Interviewer: The target is a DUF1059 domain-containing protein from unclassified Acidobacteriota.

Target sequence: MAKVLKCGEVFAGCDTVIYGKDEDEVLAKEEQHARDDHNMTMIPMDTIKEMANHIQDGAQPRRRWFGFR

Starting antibody Fv, numbered sequentially along each chain: VH: QVQLVQSGAEVKKPGSSVKVSCKASGGTSNYWKMSWVRQAPGQGLEWMGWINRVRGKTNYAQKFQGRVIITADESSNTAYMELNSLKSEDTAVYYCAKSFLIYGPIGGEDYLIPFSIWGQGTMVTVSS VL: DIVLTQTPLSLPVSLGDQASISCRSSQSLVDDDGDTELHWYLQKPGQSPKLLIYKGSNRASGVPDRFSGSGSGTDFTLKISRVEAEDLGVYFCSQSLEKPPYTFGAGTKLELK

Predicted structure:
Amino acid sequence: MAKVLKCGEVFAGCDTVIYGKDEDEVLAKEEQHARDDHNMTMIPMDTIKEMANHIQDGAQPRRRWFGFR
Amino acid sequence: QVQLVQSGAEVKKPGSSVKVSCKASGGTSNYWKMSWVRQAPGQGLEWMGWINRVRGKTNYAQKFQGRVIITADESSNTAYMELNSLKSEDTAVYYCAKSFLIYGPIGGEDYLIPFSIWGQGTMVTVSS
Amino acid sequence: DIVLTQTPLSLPVSLGDQASISCRSSQSLVDDDGDTELHWYLQKPGQSPKLLIYKGSNRASGVPDRFSGSGSGTDFTLKISRVEAEDLGVYFCSQSLEKPPYTFGAGTKLELK
């Protein structure tokens, strides 16, 4: 089960959805996305904590072959 | 360019404690999960535990449960590992290591890979 | 705990040789997404370990293409097509499927004959 963060819950107007294997990967990816696409050189710790509170369980839409494990 | 800089070598007597620091510098990220890994002379690598900076959550390897305390200082980007009730078999180099997001091939997935950045190591010698 | 068994423990070579190092896992390292959770590290004499190969077969940044990783499920191989002096040291495999605990192989020392 993937972990999911909808960027729009943190940055208004952002349509990006971040997927990761766990919370750690989602947070690392969202930090990179925010740096690249929202021009935030360093995300404040309070914002990172808020991001973590929005992480939910979900499935990556592109996974279709279970035999490729 | 993230670097992990550890505190200096220590010589300890059995029964005492040691506290090793690891400061992350030069990075653009406030998020990290820091692991501590030790290596006895001529031996392999042994994971001791980690701390998640965001929530202060820790996890310890069973072997070290009750003897190891891993902490983080919110203001200084520094993690600490304290090992109590030292024995001669605790003589080792102690490393901090963190995960780093590694960019995959163009069009591929990026991955958070464990132990992708390591500190320089801290020698702890336990002798009578 | 997932046990990683490396063979050989010592691998004497001449410069220019091909080298092959094995890592066997006590259980499959393929996760629910089909990703391989096996990584390789090189520890040169007097240095910290450095990531070499991640997710079974992907070279880390700056790693020469003479290094390749392969394998399936429980059996993994690191190959060096032409050993150079800078490649000498101890190679470790590590798994991240079960975390906690992370576990490591015992290491393979690549050394000159």

Designer: All structures and changes in binding described here are computed predictions, not measurements.

Interviewer: Take VH M34L+D110W. M34 has no steady target contact, while D110, in CDR-H3, makes a backbone hydrogen bond to target K29. Is predicted binding up, down or flat?

Designer: Up, and this design becomes the current lead. VH L34 makes no steady contact, and W110 only grazes target E25 and K29. VH Y103 loses target Q32, but VH N30 gains packing on target I48, and VH E109 no longer sits near target E25. Less repulsion between acids may help, though neither mutation can be credited alone.

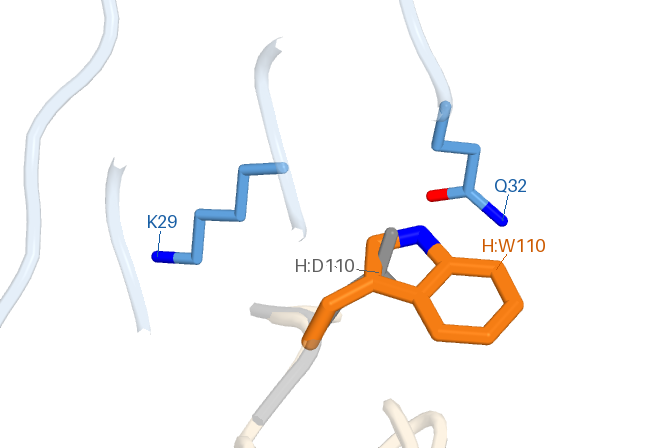
VH D110W near target K29 and Q32, with the old side chain gray, the new one orange and target residues blue. Throughout, dashed lines are the polar contacts of just the one model drawn; the text goes by what most predictions agree on, which may be fewer bonds.

Interviewer: In VH Y31D+N52R+W110L, the old residues all touch lightly: Y31 at target M45, N52 at target E23 and D24, W110 at target E25 and K29. Does recognition improve?

Designer: No, predicted recognition worsens. VH R52 forms salt bridges with target E23 and D24, and L110 packs against target K29. However, D31 finds no steady partner, and VH E109 loses its salt bridge to K29. The new pairings may not repay the changes around them.

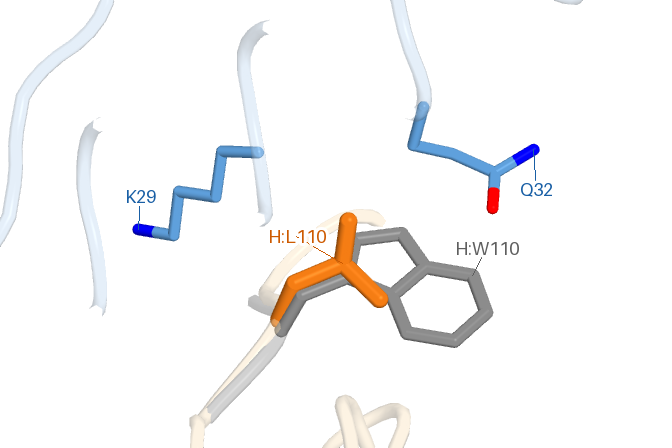
VH W110L beside target K29 and Q32.

Interviewer: Consider VH T28I+L112F. T28 hydrogen-bonds to target R35 and rests against it and T41. L112 lies against target D24 and E25, its backbone bonding to E25. Does this outperform the current lead?

Designer: No, it is predicted to bind far worse. VH I28 merely brushes target E31, I43 and I48, F112 has no steady contact, and the VH E109 bridge goes. Isoleucine lacks threonine's hydroxyl, and phenylalanine may fit poorly where leucine sat.

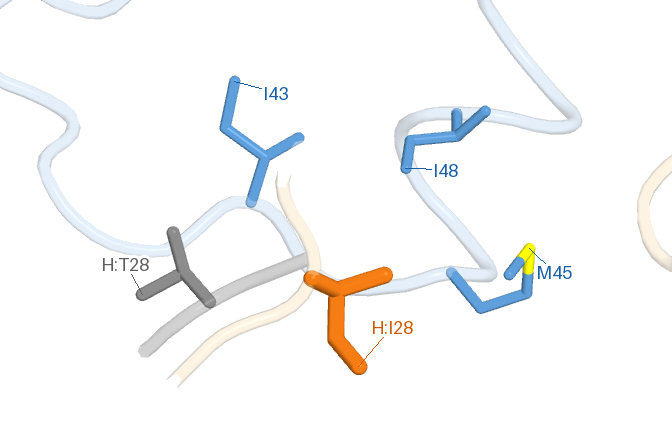
VH T28I with target I43, M45 and I48, the old binder overlaid on the new pose.

Interviewer: VH K33S+VL D33N replaces residues that form salt bridges, to target D24 and K21 respectively. Should it go into affinity maturation?

Designer: Optional; predicted binding is about the same, so the current lead stays. The pose shifts. VH S33 hydrogen-bonds to target D24, VL N33 to the backbone of target Q60, and VH Y31 also engages D24. These contacts may offset the lost charge pairs.

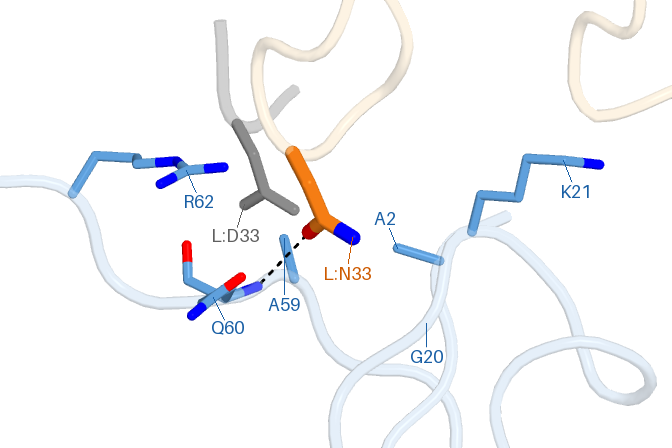
VL D33N near target K21 and Q60, the old binder overlaid on the new pose.

Interviewer: In VH T28Q+VL G34W, T28 holds target R35 and T41, and G34 has no steady contact. True or false: binding strengthens.

Designer: False; computed binding is essentially unchanged. VH Q28 leans on target R35 without the hydrogen bond, and VL W34 meets W65 and F66 near the target's C-terminus. The aromatic packing may balance that loss, or neither may matter much.

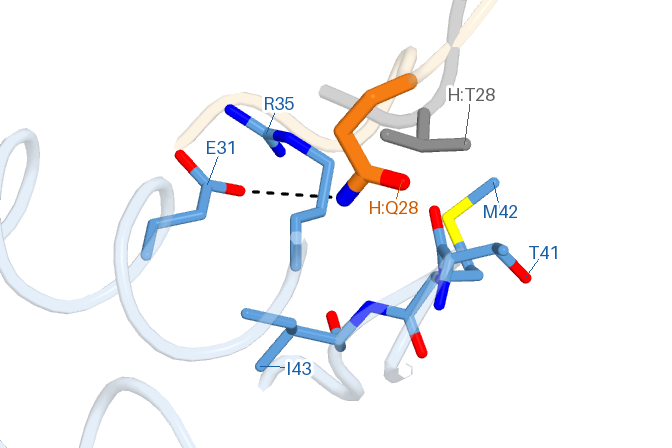
VH T28Q among target E31, R35 and T41.

Interviewer: VH L112V+VL G34D changes the leucine against target D24 and E25, and that same contact-free glycine. Keep or toss?

Designer: Toss; predicted binding falls steeply. VH V112 keeps only the packing on target E25, and VL D34 finds no partner. VL E37 takes over from VL D33 at target K21, and VH E109 loses target K29. Valine may be too short to seat CDR-H3, though the extra acid could also disturb CDR-L1.

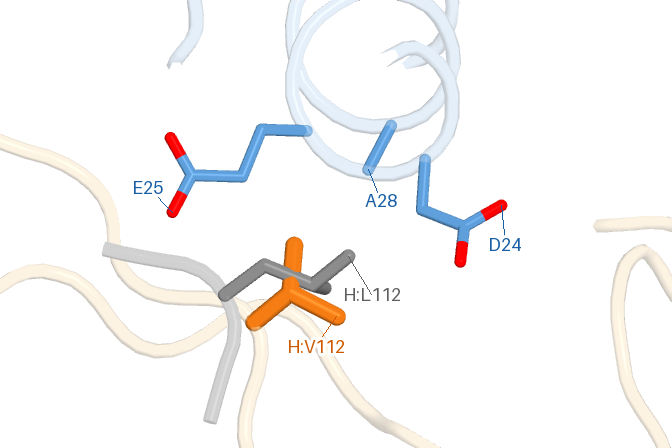
VH L112V beside target D24, E25 and A28.

Interviewer: Now VH N30H+L112G. N30 hydrogen-bonds with target E31 and I43 and touches I48, while L112 rests on target D24 and E25. Up, down or flat?

Designer: Far down in the prediction. The complex cannot be placed with confidence, so there are no reliable new contacts. Glycine removes the leucine's packing and loosens the backbone, which could be responsible, but so could the bulkier histidine.

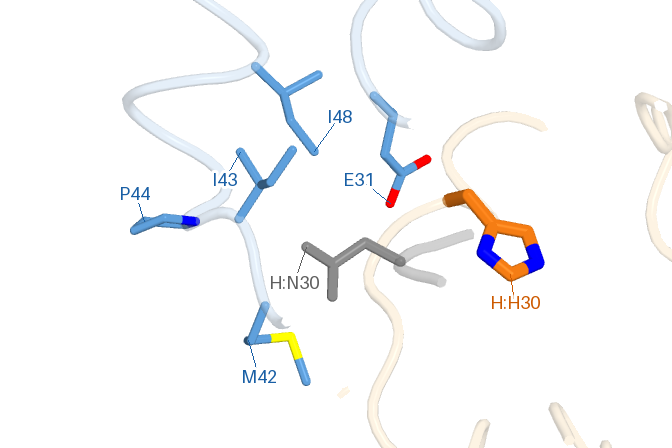
VH N30H with target E31, I43 and I48.

Interviewer: In VH R55T+VL D33T, R55 pairs with target E23 and touches A52, and D33 pairs with target K21. Is recognition better?

Designer: No, modelled recognition worsens. VL T33 still hydrogen-bonds to target K21, but VH T55 has no steady contact, and VH W32 and V54 lose target L27. Since another design tolerates a neutral residue at VL 33, I suspect the loss of arginine's reach and charge.

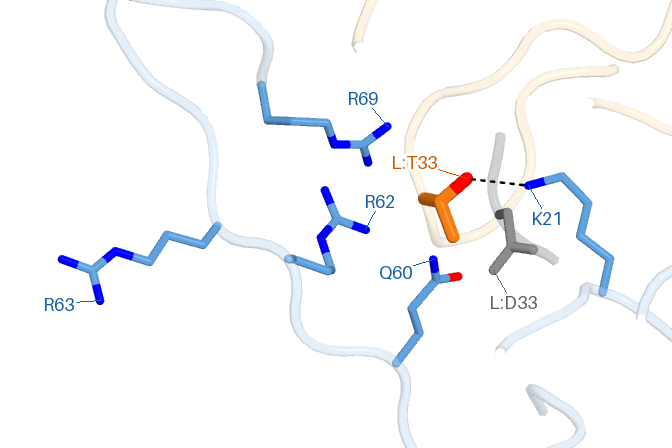
VL D33T near target K21, Q60 and R62.

Interviewer: VH Y31I+L112P alters a tyrosine that skims target M45 and the leucine on target D24 and E25. Does it beat the current lead?

Designer: No, it is predicted to underperform. VH I31 still skims M45. P112 sits against target E25 and A28, without the D24 contact or the backbone bond to E25. Proline has no amide hydrogen to donate, which may matter here, although CDR-H1 contacts also rearrange.

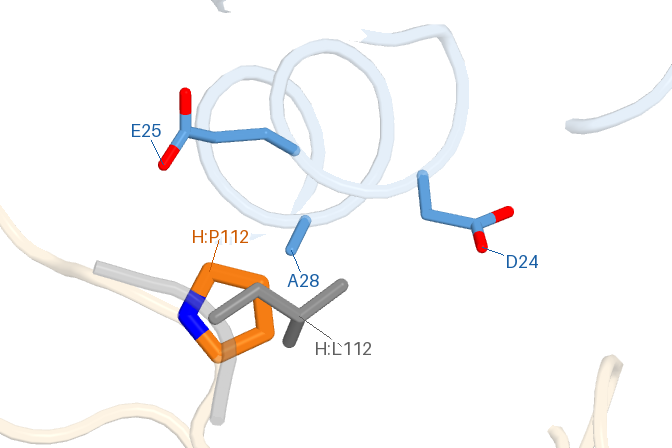
VH L112P beside target D24, E25 and A28.

Interviewer: In VH L101Q+I106L, L101 lies against target A28 and K29, while I106 has no steady contact. Should this go forward for maturation?

Designer: No; it seems to undermine predicted binding. VH Q101 only grazes target Q32, L106 stays clear, and the VH E109 bridge is lost. Alanine's methyl group and lysine's hydrocarbon stem probably suit a nonpolar partner better than glutamine.

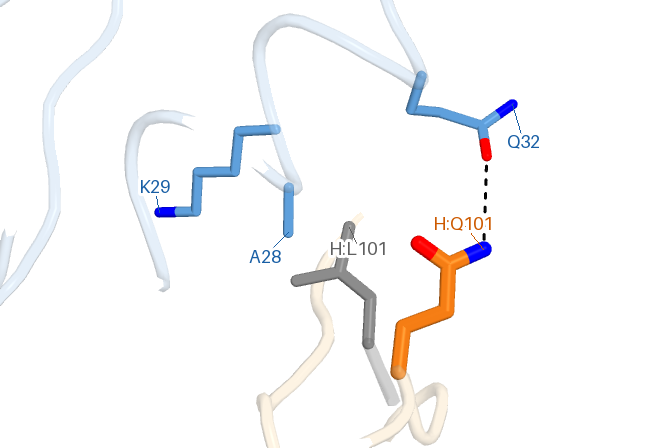
VH L101Q with target A28, K29 and Q32.

Interviewer: Take VH W32K+Y111H. W32 covers target L27, A28 and E31, and Y111 lightly touches target E25. True or false: this strengthens binding.

Designer: True, predicted binding improves, and this becomes the current lead. VH K32 lies along target L27 and I48 and forms a salt bridge with E31, while VH N30 lets go of E31 and I48. H111 still only brushes target E25. Lysine plausibly suits this mixed patch, offering both a nonpolar stem and a charged tip, though its effect is not isolated.

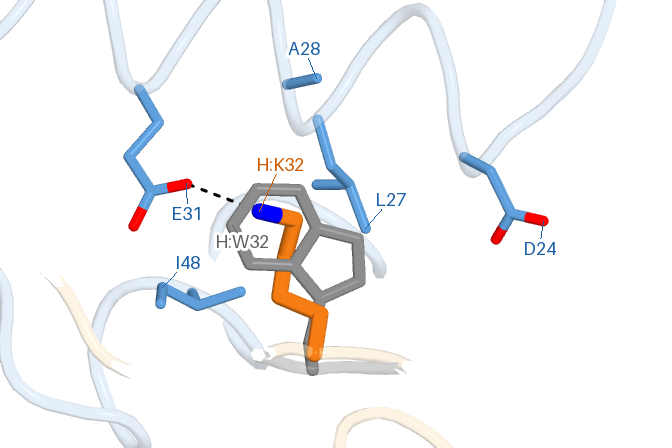
VH W32K among target L27, E31 and I48.

Interviewer: VH R53W+VL D33E changes an arginine resting on target M45 and an aspartate paired with target K21. Keep or toss?

Designer: Toss; computed binding worsens. VH W53 retains M45, but VL E33 makes only glancing contacts with target A2, Q60, R63 and R64. VL D35 also loses target K21, while VL E37 gains it and VL K99 brings a like charge close. Despite conserving charge, the longer glutamate may upset this cluster; the tryptophan could contribute too.

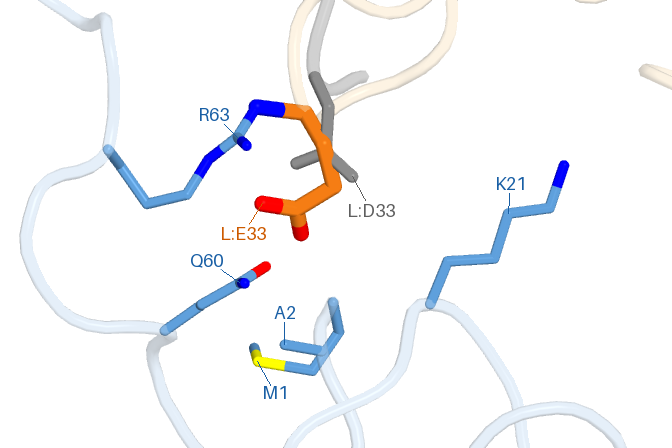
VL D33E near target A2, K21, Q60 and R63.

Interviewer: In VH G56D+F100A+G107D, none of the old residues has a steady target contact. Up, down or flat?

Designer: Up, by the prediction, making this the current lead. VH D56, in CDR-H2, forms a salt bridge with target K49, and VH W110 gains a backbone hydrogen bond to target K29. A100 and D107 make no steady contact. The new charge pair is the most direct explanation, but the other mutations may reshape CDR-H3.

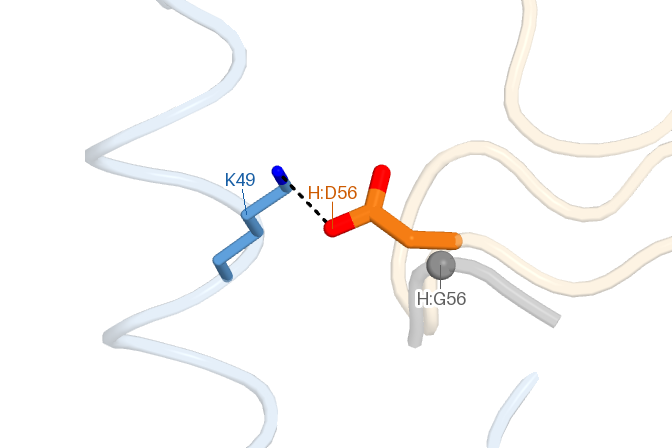
VH G56D beside target K49.

Interviewer: What about VH L112K+VL E37Y? L112 still sits on target D24 and E25, and E37 is at the fringe of target K21. Does recognition improve?

Designer: No, predicted recognition is far worse. VH K112 forms a salt bridge with target D24 but gives up E25, and VH W110 loses its bond to target K29. VL Y37 remains marginal. Even on this acidic patch, leucine's fit and backbone placement may count for more than an opposite charge.

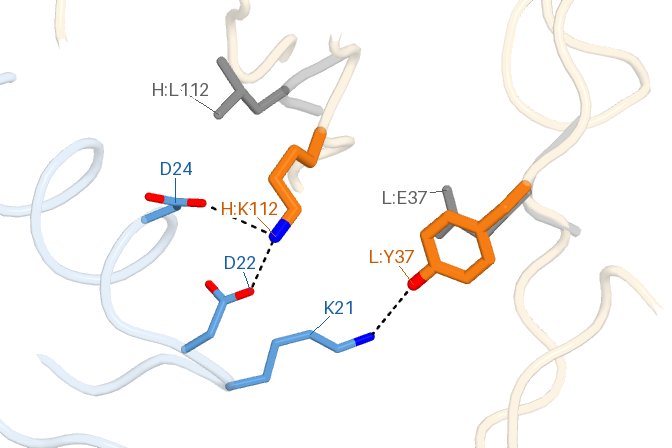
VH L112K+VL E37Y with target K21, D22 and D24, the old binder overlaid on the new pose.

Interviewer: In VH R55D+VL E37W, R55 pairs with target E23 and hydrogen-bonds to N53, while E37 grazes target K21. Does it outperform the current lead?

Designer: No, it underperforms in the model. VL W37 settles against target K21, but VH D55 has no steady contact. Like threonine, aspartate probably cannot replace arginine's long, positive side chain, and its charge would repel target E23.

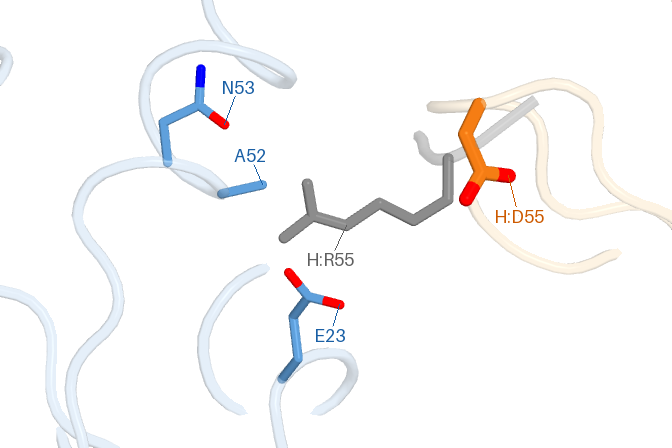
VH R55D near target E23, A52 and N53.

Interviewer: VH T28N+K57T changes the threonine at target R35 and T41, and a lysine with no steady contact. Should it enter maturation?

Designer: Optional; predicted binding seems unaffected, and the current lead stands. VH N28 touches target R35 without hydrogen-bonding, and T57 stays clear. Together with the glutamine result, this suggests the hydrogen bond is dispensable.

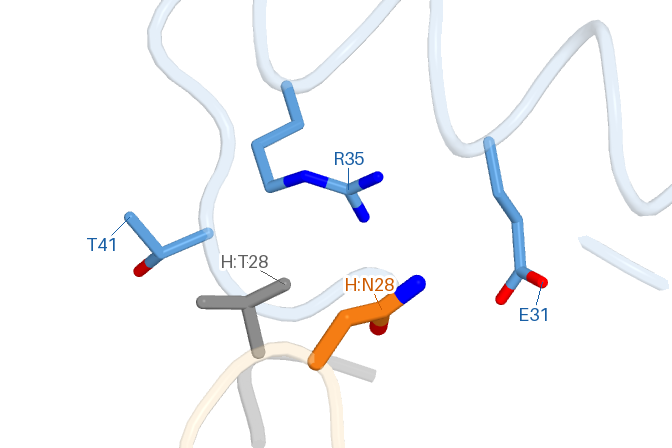
VH T28N with target E31, R35 and T41.

Interviewer: Which design is best overall?

Designer: The one carrying VH W32K+M34L+G56D+F100A+G107D+D110W+Y111H. It is predicted to bind far better than the starting antibody, with a confidently modelled interface.

Final sequence: VH: QVQLVQSGAEVKKPGSSVKVSCKASGGTSNYKKLSWVRQAPGQGLEWMGWINRVRDKTNYAQKFQGRVIITADESSNTAYMELNSLKSEDTAVYYCAKSALIYGPIDGEWHLIPFSIWGQGTMVTVSS VL: DIVLTQTPLSLPVSLGDQASISCRSSQSLVDDDGDTELHWYLQKPGQSPKLLIYKGSNRASGVPDRFSGSGSGTDFTLKISRVEAEDLGVYFCSQSLEKPPYTFGAGTKLELK

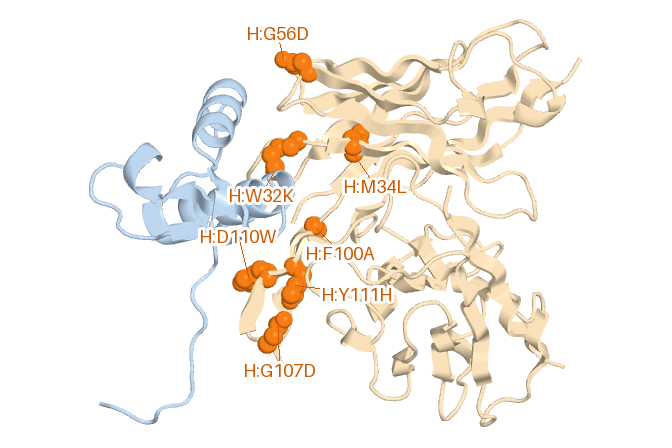
The final complex, with the target pale blue, the binder pale orange and side chains that differ from the start as orange spheres.

Interviewer: What does this target want from a binder?

Designer: The predictions favor nonpolar side chains along the target's helix from D24 to Q32, with matching charges around them. Keep leucine at VH 112 against target D24 and E25: every design replacing it fares worse, though each carries another mutation. Leucine also suits VH 101, over target A28 and K29, with VH W110 alongside.

The favored charges are VH K32 for target E31, VH K33 for D24, VH R55 for E23 and VH D56 for K49. Aspartates at VL 31, 33 and 35 surround target K21. VH 28 tolerates other polar residues, and VH K33 and VL D33 can be exchanged together for small polar ones, without predicted gain.

Avoid resizing or charging VH 112, making VH 101 polar, shortening VH R55 or crowding the VL aspartates. A new salt bridge seems to help only when the surrounding fit survives.